# Mutating a minibinder against a DUF4936 protein

The target was a DUF4936 domain-containing protein from Aquitalea, possibly a single domain of it: MISDFALLQSLQTIEESQPMSCELYVYYKICPEQAPLLLPRLRQMQAGLSAHGVQASLLCRQDEAQQDGLHTWMEVYRQVSDARMFTRQLQQALCDCGLDQVLTARHAEWFVPVAGEERQSRRRE

The starting design was a 65-residue minibinder: QPLTEAQRALQERGGSASGPPASVAELEEILREYPNESPAFIEFVKAMLRAAKRREAREAKKKSQ

In silico complex, binder last:
């Protein structure tokens, strides 16, 4: 009984394919001379992407002490329910505004909640 | 830092979050009017121009369908 029940619970957990909420972090170095031209276009791009329920923000390193005087900027996209679809949407948005040719050294890293941590943390609040 | 005249001209053409993107004609005019700007500015405008050309080709194709 107990082992059968535990097995059924484990199978239900495994078999429930739930959309995972992912976060995407995209960072790169910016020449300060280009920052005034990039900022409004990045904000416009992110505004368009946010219309799909994704939470977008743009950060920079507080210290700004960087190699050769460059600044580090980071795009953050939270509440991404479909990473593959969002990857395509982001690439299309970059191409549509020409930033794909300007921001050529973008470093992208996908994160997901540690198993069960985000769901538990949000519910206990 | 204040914007240069060239930077302001570019921002007025497609640099607003609520405005339309710059057209091919507008971006070509910027390159013509400001040919001696920094390499970084010129390459930025050329990237915008390539994107504008792709957008206008896509729209022309839709109208012919």
């Amino acid at each position: 009984m107990i082992s059968d029940f535990a097995l059924l619970q484990s199978l239900q957990t495994i078999e429930e394919s739930q959309p995972m909420s992912c976060e995407l972090y995209v960072y790169y170095k910016i020449c300060p001379e280009q920052a005034p031209l990039l900022l409004p276009r990045l904000r416009q791009m992110q505004a368009g992407l946010s219309a799909h329920g994704v939470q977008a923000s743009l950060l920079c390193r507080q210290d700004e002490a960087q190699q050769d005087g460059l600044h580090t900027w980071m795009e953050v996209y939270r509440q991404v329910s479909d990473a593959r679809m969002f990857t395509r949407q982001l690439q299309q948005a970059l191409c549509d505004c020409g930033l794909d040719q300007v921001l050529t050294a973008r470093h992208a890293e996908w994160f997901v909640p540690v198993a069960g941590e985000e769901r538990q943390s949000r519910r206990r609040e | 830092q204040p914007l240069t005249e060239a930077q302001r001209a570019l921002q007025e053409r497609g640099g607003s979050a609520s405005g339309p993107p710059a057209s091919v004609a507008e971006l070509e005019e910027i390159l013509r009017e400001y040919p001696n700007e920094s390499p970084a500015f010129i390459e930025f405008v050329k990237a915008m121009l390539r994107a504008a050309k792709r957008r206008e080709a896509r729209e022309a194709k839709k109208k012919s369908q």

The site lay mainly on two helical stretches of the target, roughly Q34 to A47 and Q92 to V102. The binder's helix 1 packed against target L37, and the loop after it offered backbone hydrogen bonds to target Q44. Binder helix 3 ran from target L37 and L38 across R41 to D96.

All structures and outcomes here came from computation, and none from experiment. Each mutant was built on, and compared with, the best design up to that point, called the working design.

## Q11K and F41A

The predicted annotation for Q11K with F41A was strongly affinity-reducing. Binder Q11, in helix 1, had grazed target P40, while F41, in helix 3, had packed against target L37. The mutant had no reliable pose. Removing the ring may have cost hydrophobic contact, but the lysine could also have contributed.

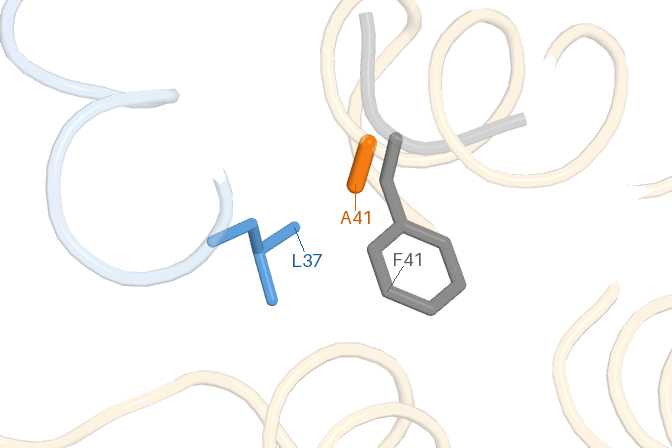
The binder's F41A mutation is shown beside target L37, with the old side chain gray, the new one orange and target residues blue. Only one of the repeated predictions is pictured each time, with dashes for its possible hydrogen bonds; only those that persist from model to model count as bonds in the text.

## F44L

With F44L, binding would probably be improved. In helix 3, phenylalanine had contacted target L37, L38, R41 and V102, whereas leucine kept only L37 and L38. Binder G15 gained a backbone hydrogen bond to target R41 and A47 reached target G98, although L3, L10 and R13 lost contacts. The smaller side chain perhaps let its neighbors settle more comfortably. This mutant became the working design.

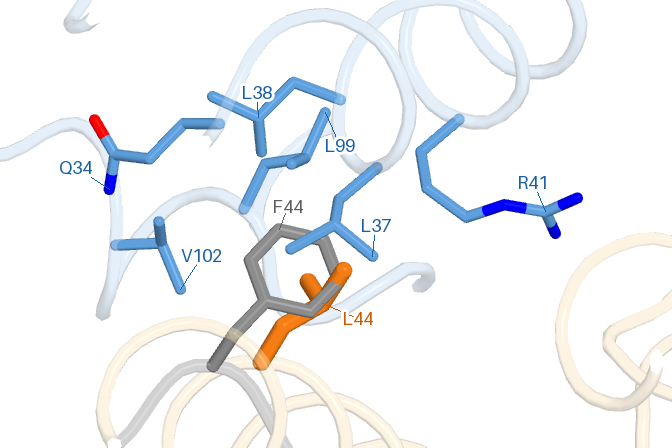
F44L is shown among target Q34, L37, L38, R41, L99 and V102.

## M48E

For binding to the target, M48E was predicted to be highly detrimental. Like methionine, the glutamate in helix 3 packed against target R41, and it added a salt bridge. However, binder G14 and G15 lost their backbone hydrogen bonds to that arginine, and R58 lost its salt bridge to target D96. The new charge pair apparently could not repay the disruption.

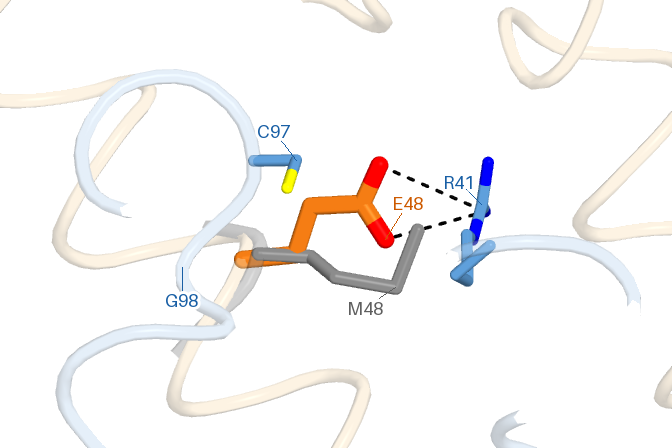
M48E is shown with target R41, C97 and G98.

## Q11R, L44F, R54K and E59A

Together, Q11R, L44F, R54K and E59A were a large loss for predicted binding. Binder position 11 still only brushed target R41, now with a like charge. F44 regained target V102, but the bonds from G14 and G15 to target R41 disappeared. In helix 3, K54 lacked arginine's hydrogen bond to the target C95 backbone, and position 59 made no lasting contact in either form. No single cause could be separated out.

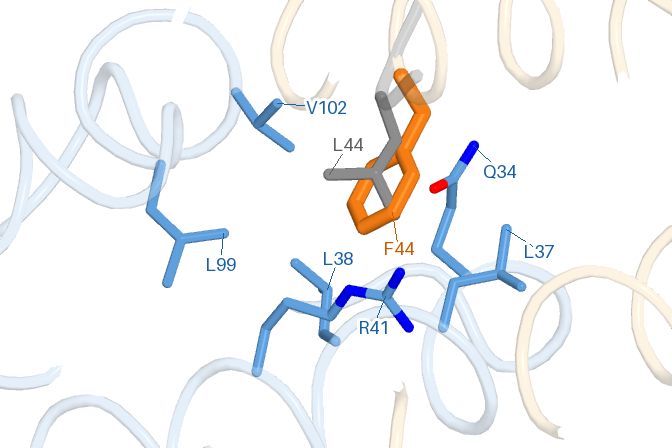
L44F is shown among target Q34, L37, L38, R41, L99 and V102.

## L10A and A17R

L10A with A17R was annotated as strongly affinity-reducing in the prediction. Binder L10, in helix 1, had lightly touched target L37 and R41, and A17, in the loop, had grazed target Q44 and A47. The mutant could not be placed with confidence, a result those faint contacts did little to explain.

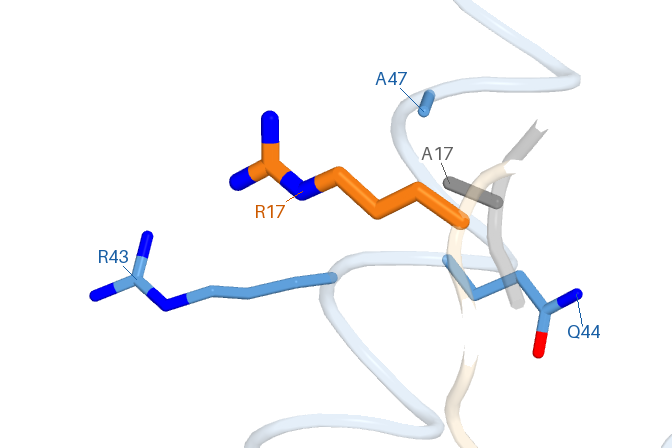
A17R is shown near target R43, Q44 and A47.

## R55H

With R55H, binding would probably be severely compromised. The arginine in helix 3 had hydrogen-bonded to the backbone of target D96, and no dependable pose emerged without it. Histidine, shorter and mostly uncharged, plausibly lacked the reach and charge suited to this acidic spot.

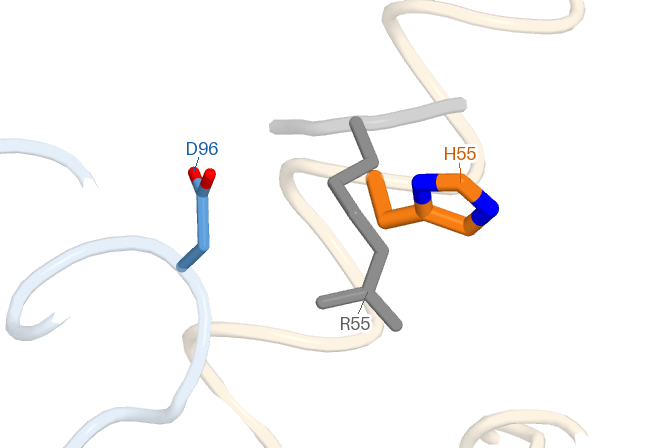
R55H is shown beside target D96.

## A17E, F41R, E43K and M48Q

The combination of A17E, F41R, E43K and M48Q was predicted to be very harmful to binding. Binder F41 and M48 had packed against target L37 and R41 respectively, while A17 had skimmed target Q44 and A47, and E43 target V102. The binding mode became uncertain. Making two hydrophobic contact residues polar was a possible cause, though neither mutation was isolated.

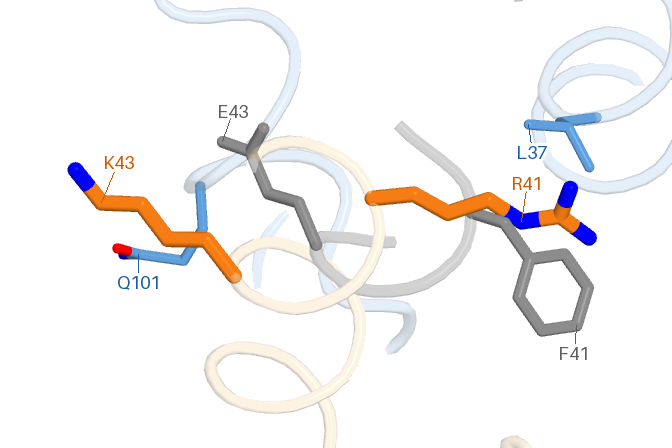
F41R and E43K are overlaid on the earlier design's pose, with target L37 and Q101.

## Q7Y

Q7Y was a major loss for computed binding. The glutamine in helix 1 had rested against target L37, and the tyrosine mutant yielded no credible pose. A rigid aromatic ring may have been too bulky for this space.

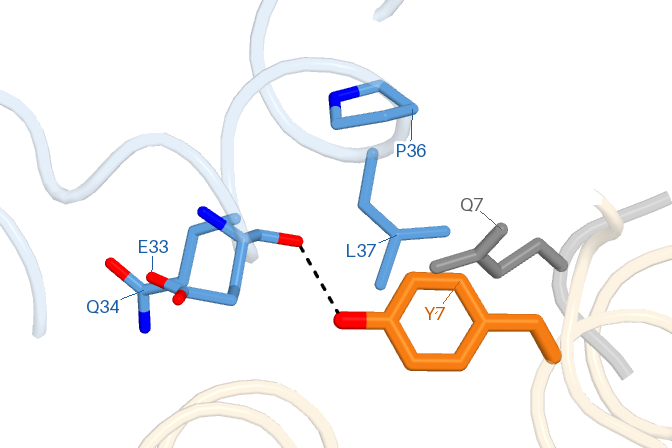
Q7Y is shown with target E33, Q34, P36 and L37.

## F41D

The predicted annotation for F41D was strongly affinity-reducing. Aspartate still contacted target L37, and binder L3, G19 and A40 gained contacts, while G15 lost its bond to target R41. A small charged group was presumably a poor substitute for a ring against leucine, whatever was gained nearby.

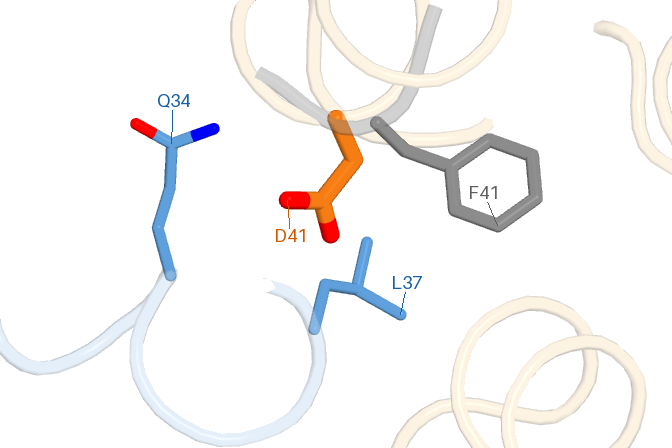
F41D is shown with target Q34 and L37.

## G14A, G15A, F41L and R54S

With G14A, G15A, F41L and R54S, binding would probably be about the same. The pose shifted. Both loop glycines gave up their backbone bonds to target R41, with A15 packing on target L37 instead. Binder L41 moved to target E33, and S54 lost the bond to target C95. New contacts from binder L3, Q7 and L10 may have offset these losses and others at S16, A47 and A51. The working design was unchanged.

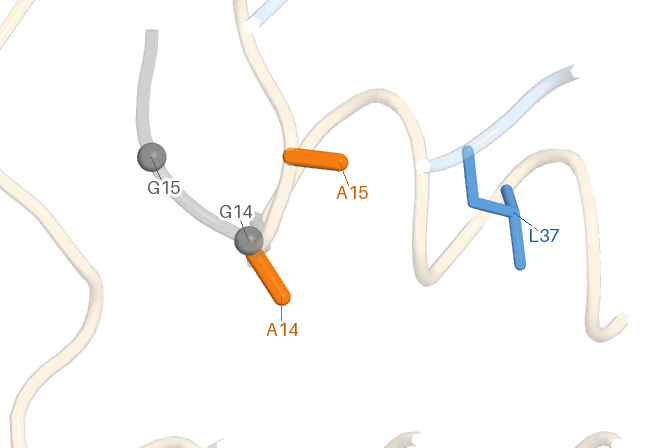
G14A and G15A are shown near target L37, with the old binder overlaid on the new pose.

## G15S and A40F

For binding, G15S with A40F was predicted to be beneficial. In helix 3, alanine had contacted only target Q34, but phenylalanine also reached L37, L38 and V102, and binder L44 picked up V102 as well. S15 lost glycine's backbone bond and merely brushed target P40 and R41. Fuller coverage of the hydrophobic patch seemed the likelier explanation, although A40F was not tested alone. Both mutations entered the working design.

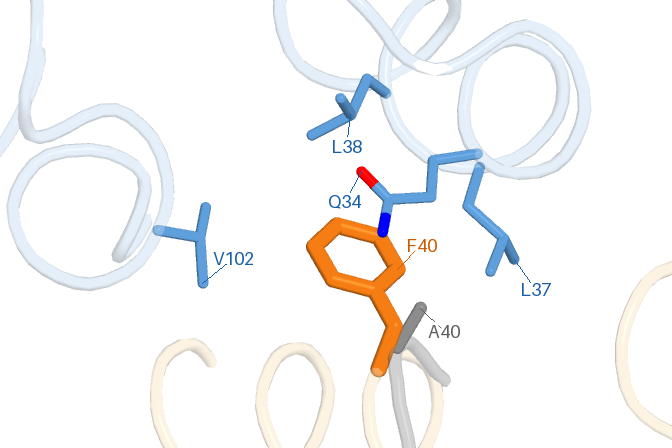
A40F is shown among target Q34, L37, L38 and V102.

## F41L

F41L alone was a loss for predicted binding. Leucine kept the contact with target L37, and binder R50 gained a hydrogen bond to target Q101, so the contacts did not explain the decline. The broader ring may have packed better, an advantage that other mutations could have masked in the earlier neutral mutant.

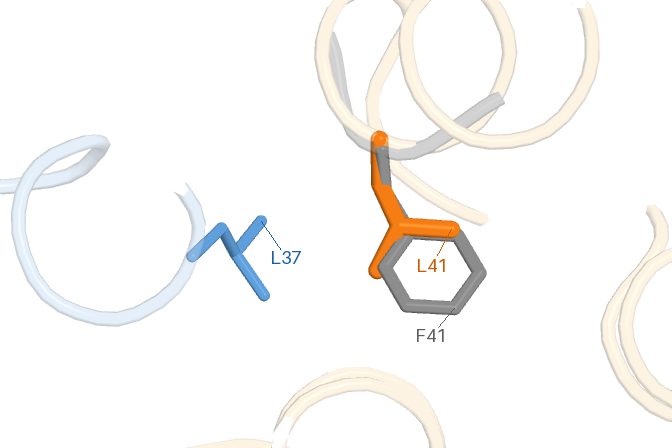
F41L is shown beside target L37.

## Q7F and F40N

Q7F with F40N was annotated as sharply reducing predicted affinity. Binder Q7 had contacted target L37, and F40 had covered target Q34, L37, L38 and V102. No trustworthy pose remained. Either the ring at position 7, echoing Q7Y, or the small polar residue on the hydrophobic patch could have been responsible.

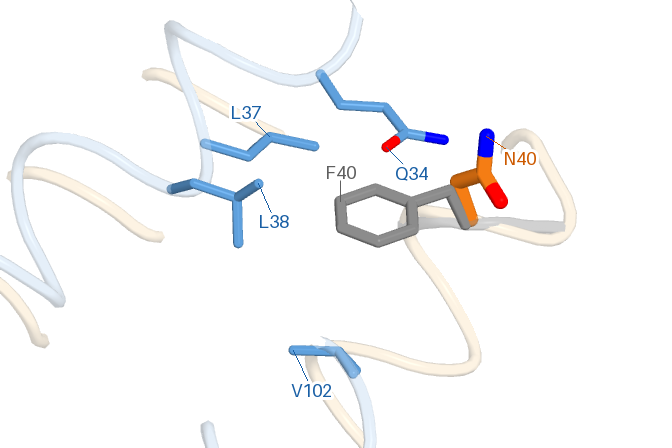
F40N is overlaid on the earlier design's pose, with target Q34, L37, L38 and V102.

## Q11D

With Q11D, binding would probably be improved. Glutamine had packed against target P40, whereas aspartate formed a salt bridge with target R41. Binder L10 also packed onto that arginine, though L44 lost target V102. Charge complementarity was the likely benefit, consistent with the poor showing of mutants carrying lysine or arginine here. Unlike M48E, this mutation added an acid without sacrificing a hydrophobic side chain. It joined the working design.

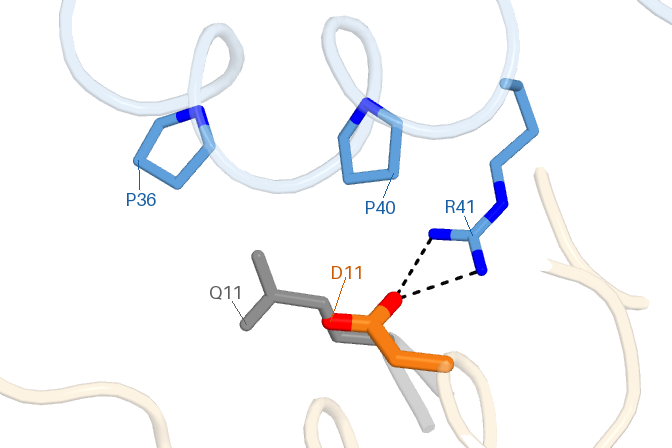
Q11D is shown with target P36, P40 and R41.

## T4S

For binding, T4S was predicted to be neutral. Neither threonine nor serine, in the loop before helix 1, made a persistent target contact, so losing a methyl group presumably mattered little. The working design kept T4.

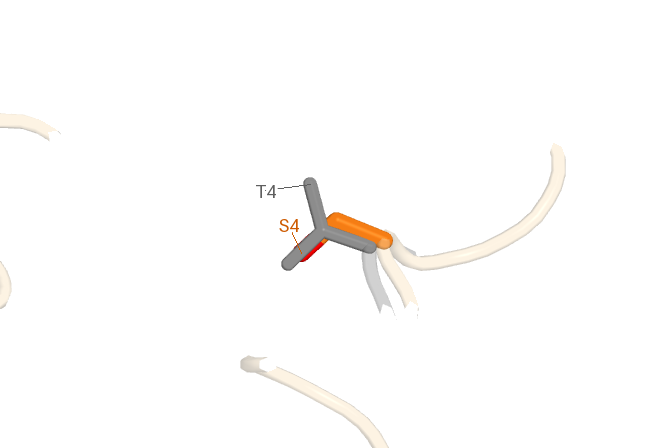
T4S is shown with no target residue close enough to be drawn.

## R50Y and A51L

R50Y with A51L was a large loss for modelled binding. In helix 3, R50 had grazed target Q101, and A51 had sat against target D96 and C97. The mutant found no convincing pose. Leucine may have crowded a close approach, but the tyrosine could not be ruled out.

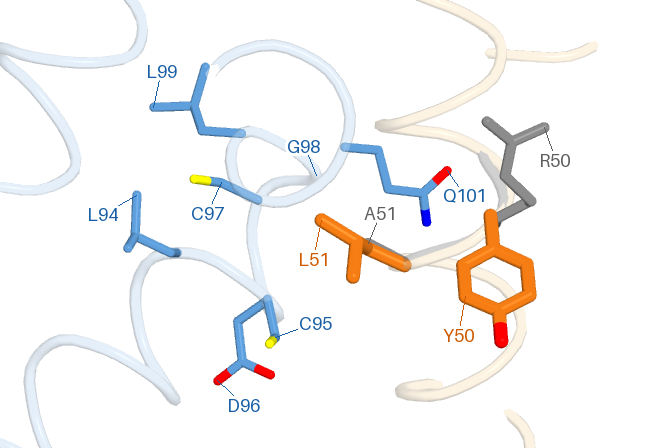
R50Y and A51L are overlaid on the earlier design's pose, with target residues including D96, C97 and Q101.

## S16I and A47K

The predicted annotation for S16I with A47K was strongly affinity-reducing. Binder position 16 traded its backbone bond to target Q44 for packing on P40. In helix 3, A47 had lain against target G98 and Q101, while lysine contacted Q101 and V102. Binder E43 lost target V102, and A51 lost C97. The long lysine possibly pushed the helix away, though the loop change may also have mattered.

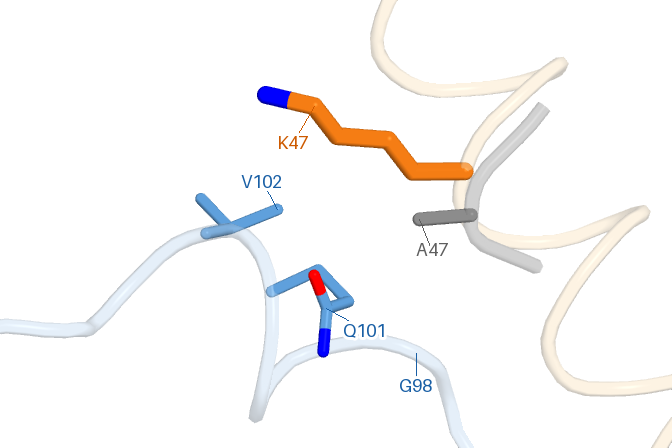
A47K is shown with target G98, Q101 and V102.

## L10F, F40N, F41L and A51L

With L10F, F40N, F41L and A51L, binding would probably be badly compromised. The binder adopted a different pose. Position 10 left target R41 for Y25, Y27, M74 and E109, and N40 left the hydrophobic patch to hydrogen-bond with target R41 and D96. Binder L41 moved to target G98 and Q101, and L51 to target E33 and L37. Such a wholesale rearrangement said little about any one mutation.

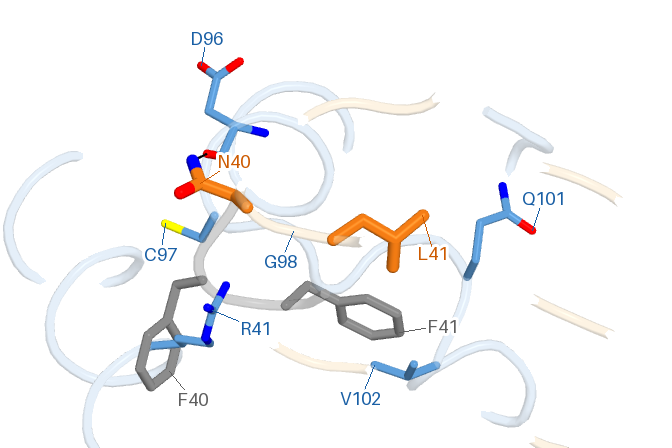
F40N and F41L are shown near target R41, D96, G98 and Q101, with the old binder overlaid on the new pose.

## S15G, S16Q, A17P and E59A

For binding, the set of S15G, S16Q, A17P and E59A was predicted to be beneficial. Binder G15 kept serine's light contacts, and Q16 preserved the backbone bond to target Q44. P17 brushed target R43, Q44 and A47, while position 59 still had no stable contact. Binder G19 gained a backbone bond to target Q44. Proline may have helped shape the loop, but its effect was not isolated. All four mutations were kept.

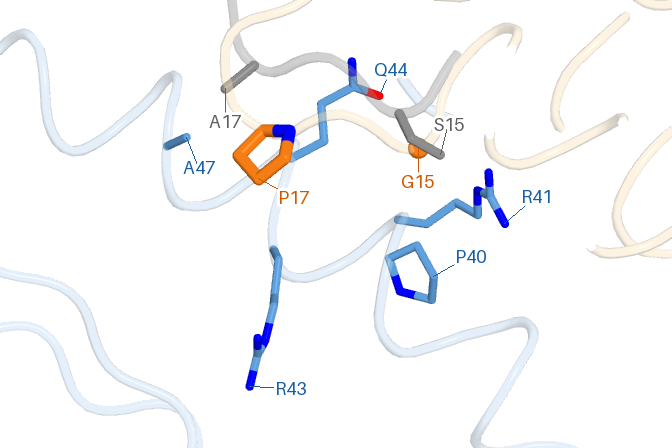
S15G and A17P are shown with target P40, R41, R43, Q44 and A47.

## What the predictions favored

The last mutant was the best overall: QPLTEAQRALDERGGQPSGPPASVAELEEILREYPNESPFFIELVKAMLRAAKRREARAAKKKSQ

It carried Q11D, S16Q, A17P, A40F, F44L and E59A, with position 15 back to glycine. Its interface was modelled with confidence, and its predicted binding was far better than that of the starting design.

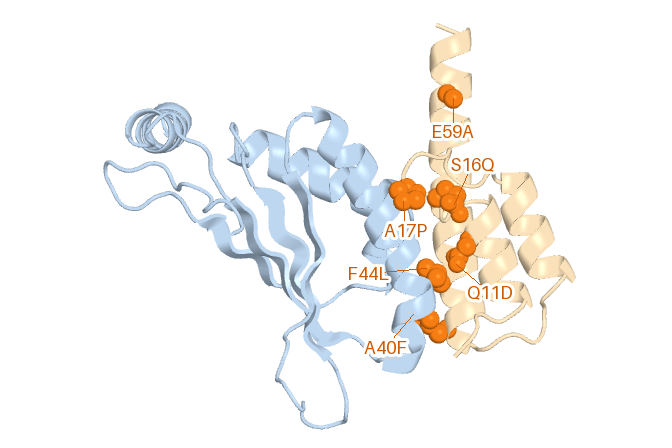
The final complex is shown with the target pale blue, the binder pale orange and side chains that differ from the start as orange spheres.

The predictions favored hydrophobic coverage around target L37, L38 and V102, with phenylalanine at binder positions 40 and 41 and the smaller leucine at 44. Target R41 was best served by an aspartate at binder position 11, with L10 and M48 packing alongside. Target Q44 took backbone hydrogen bonds from binder Q16, G19 and P20, suggesting that loop shape mattered there. Near target C95 to G98, the favored design kept small alanines at 47 and 51, followed by arginines at 54, 55 and 58 for backbone hydrogen bonds and a salt bridge to target D96.

Single mutations argued against an aromatic ring at binder position 7, aspartate or leucine at 41, glutamate at 48 and histidine at 55. On the weaker evidence of combined mutants, the predictions also disfavored positive charge at 11, asparagine at 40 and bulky side chains at 47 and 51.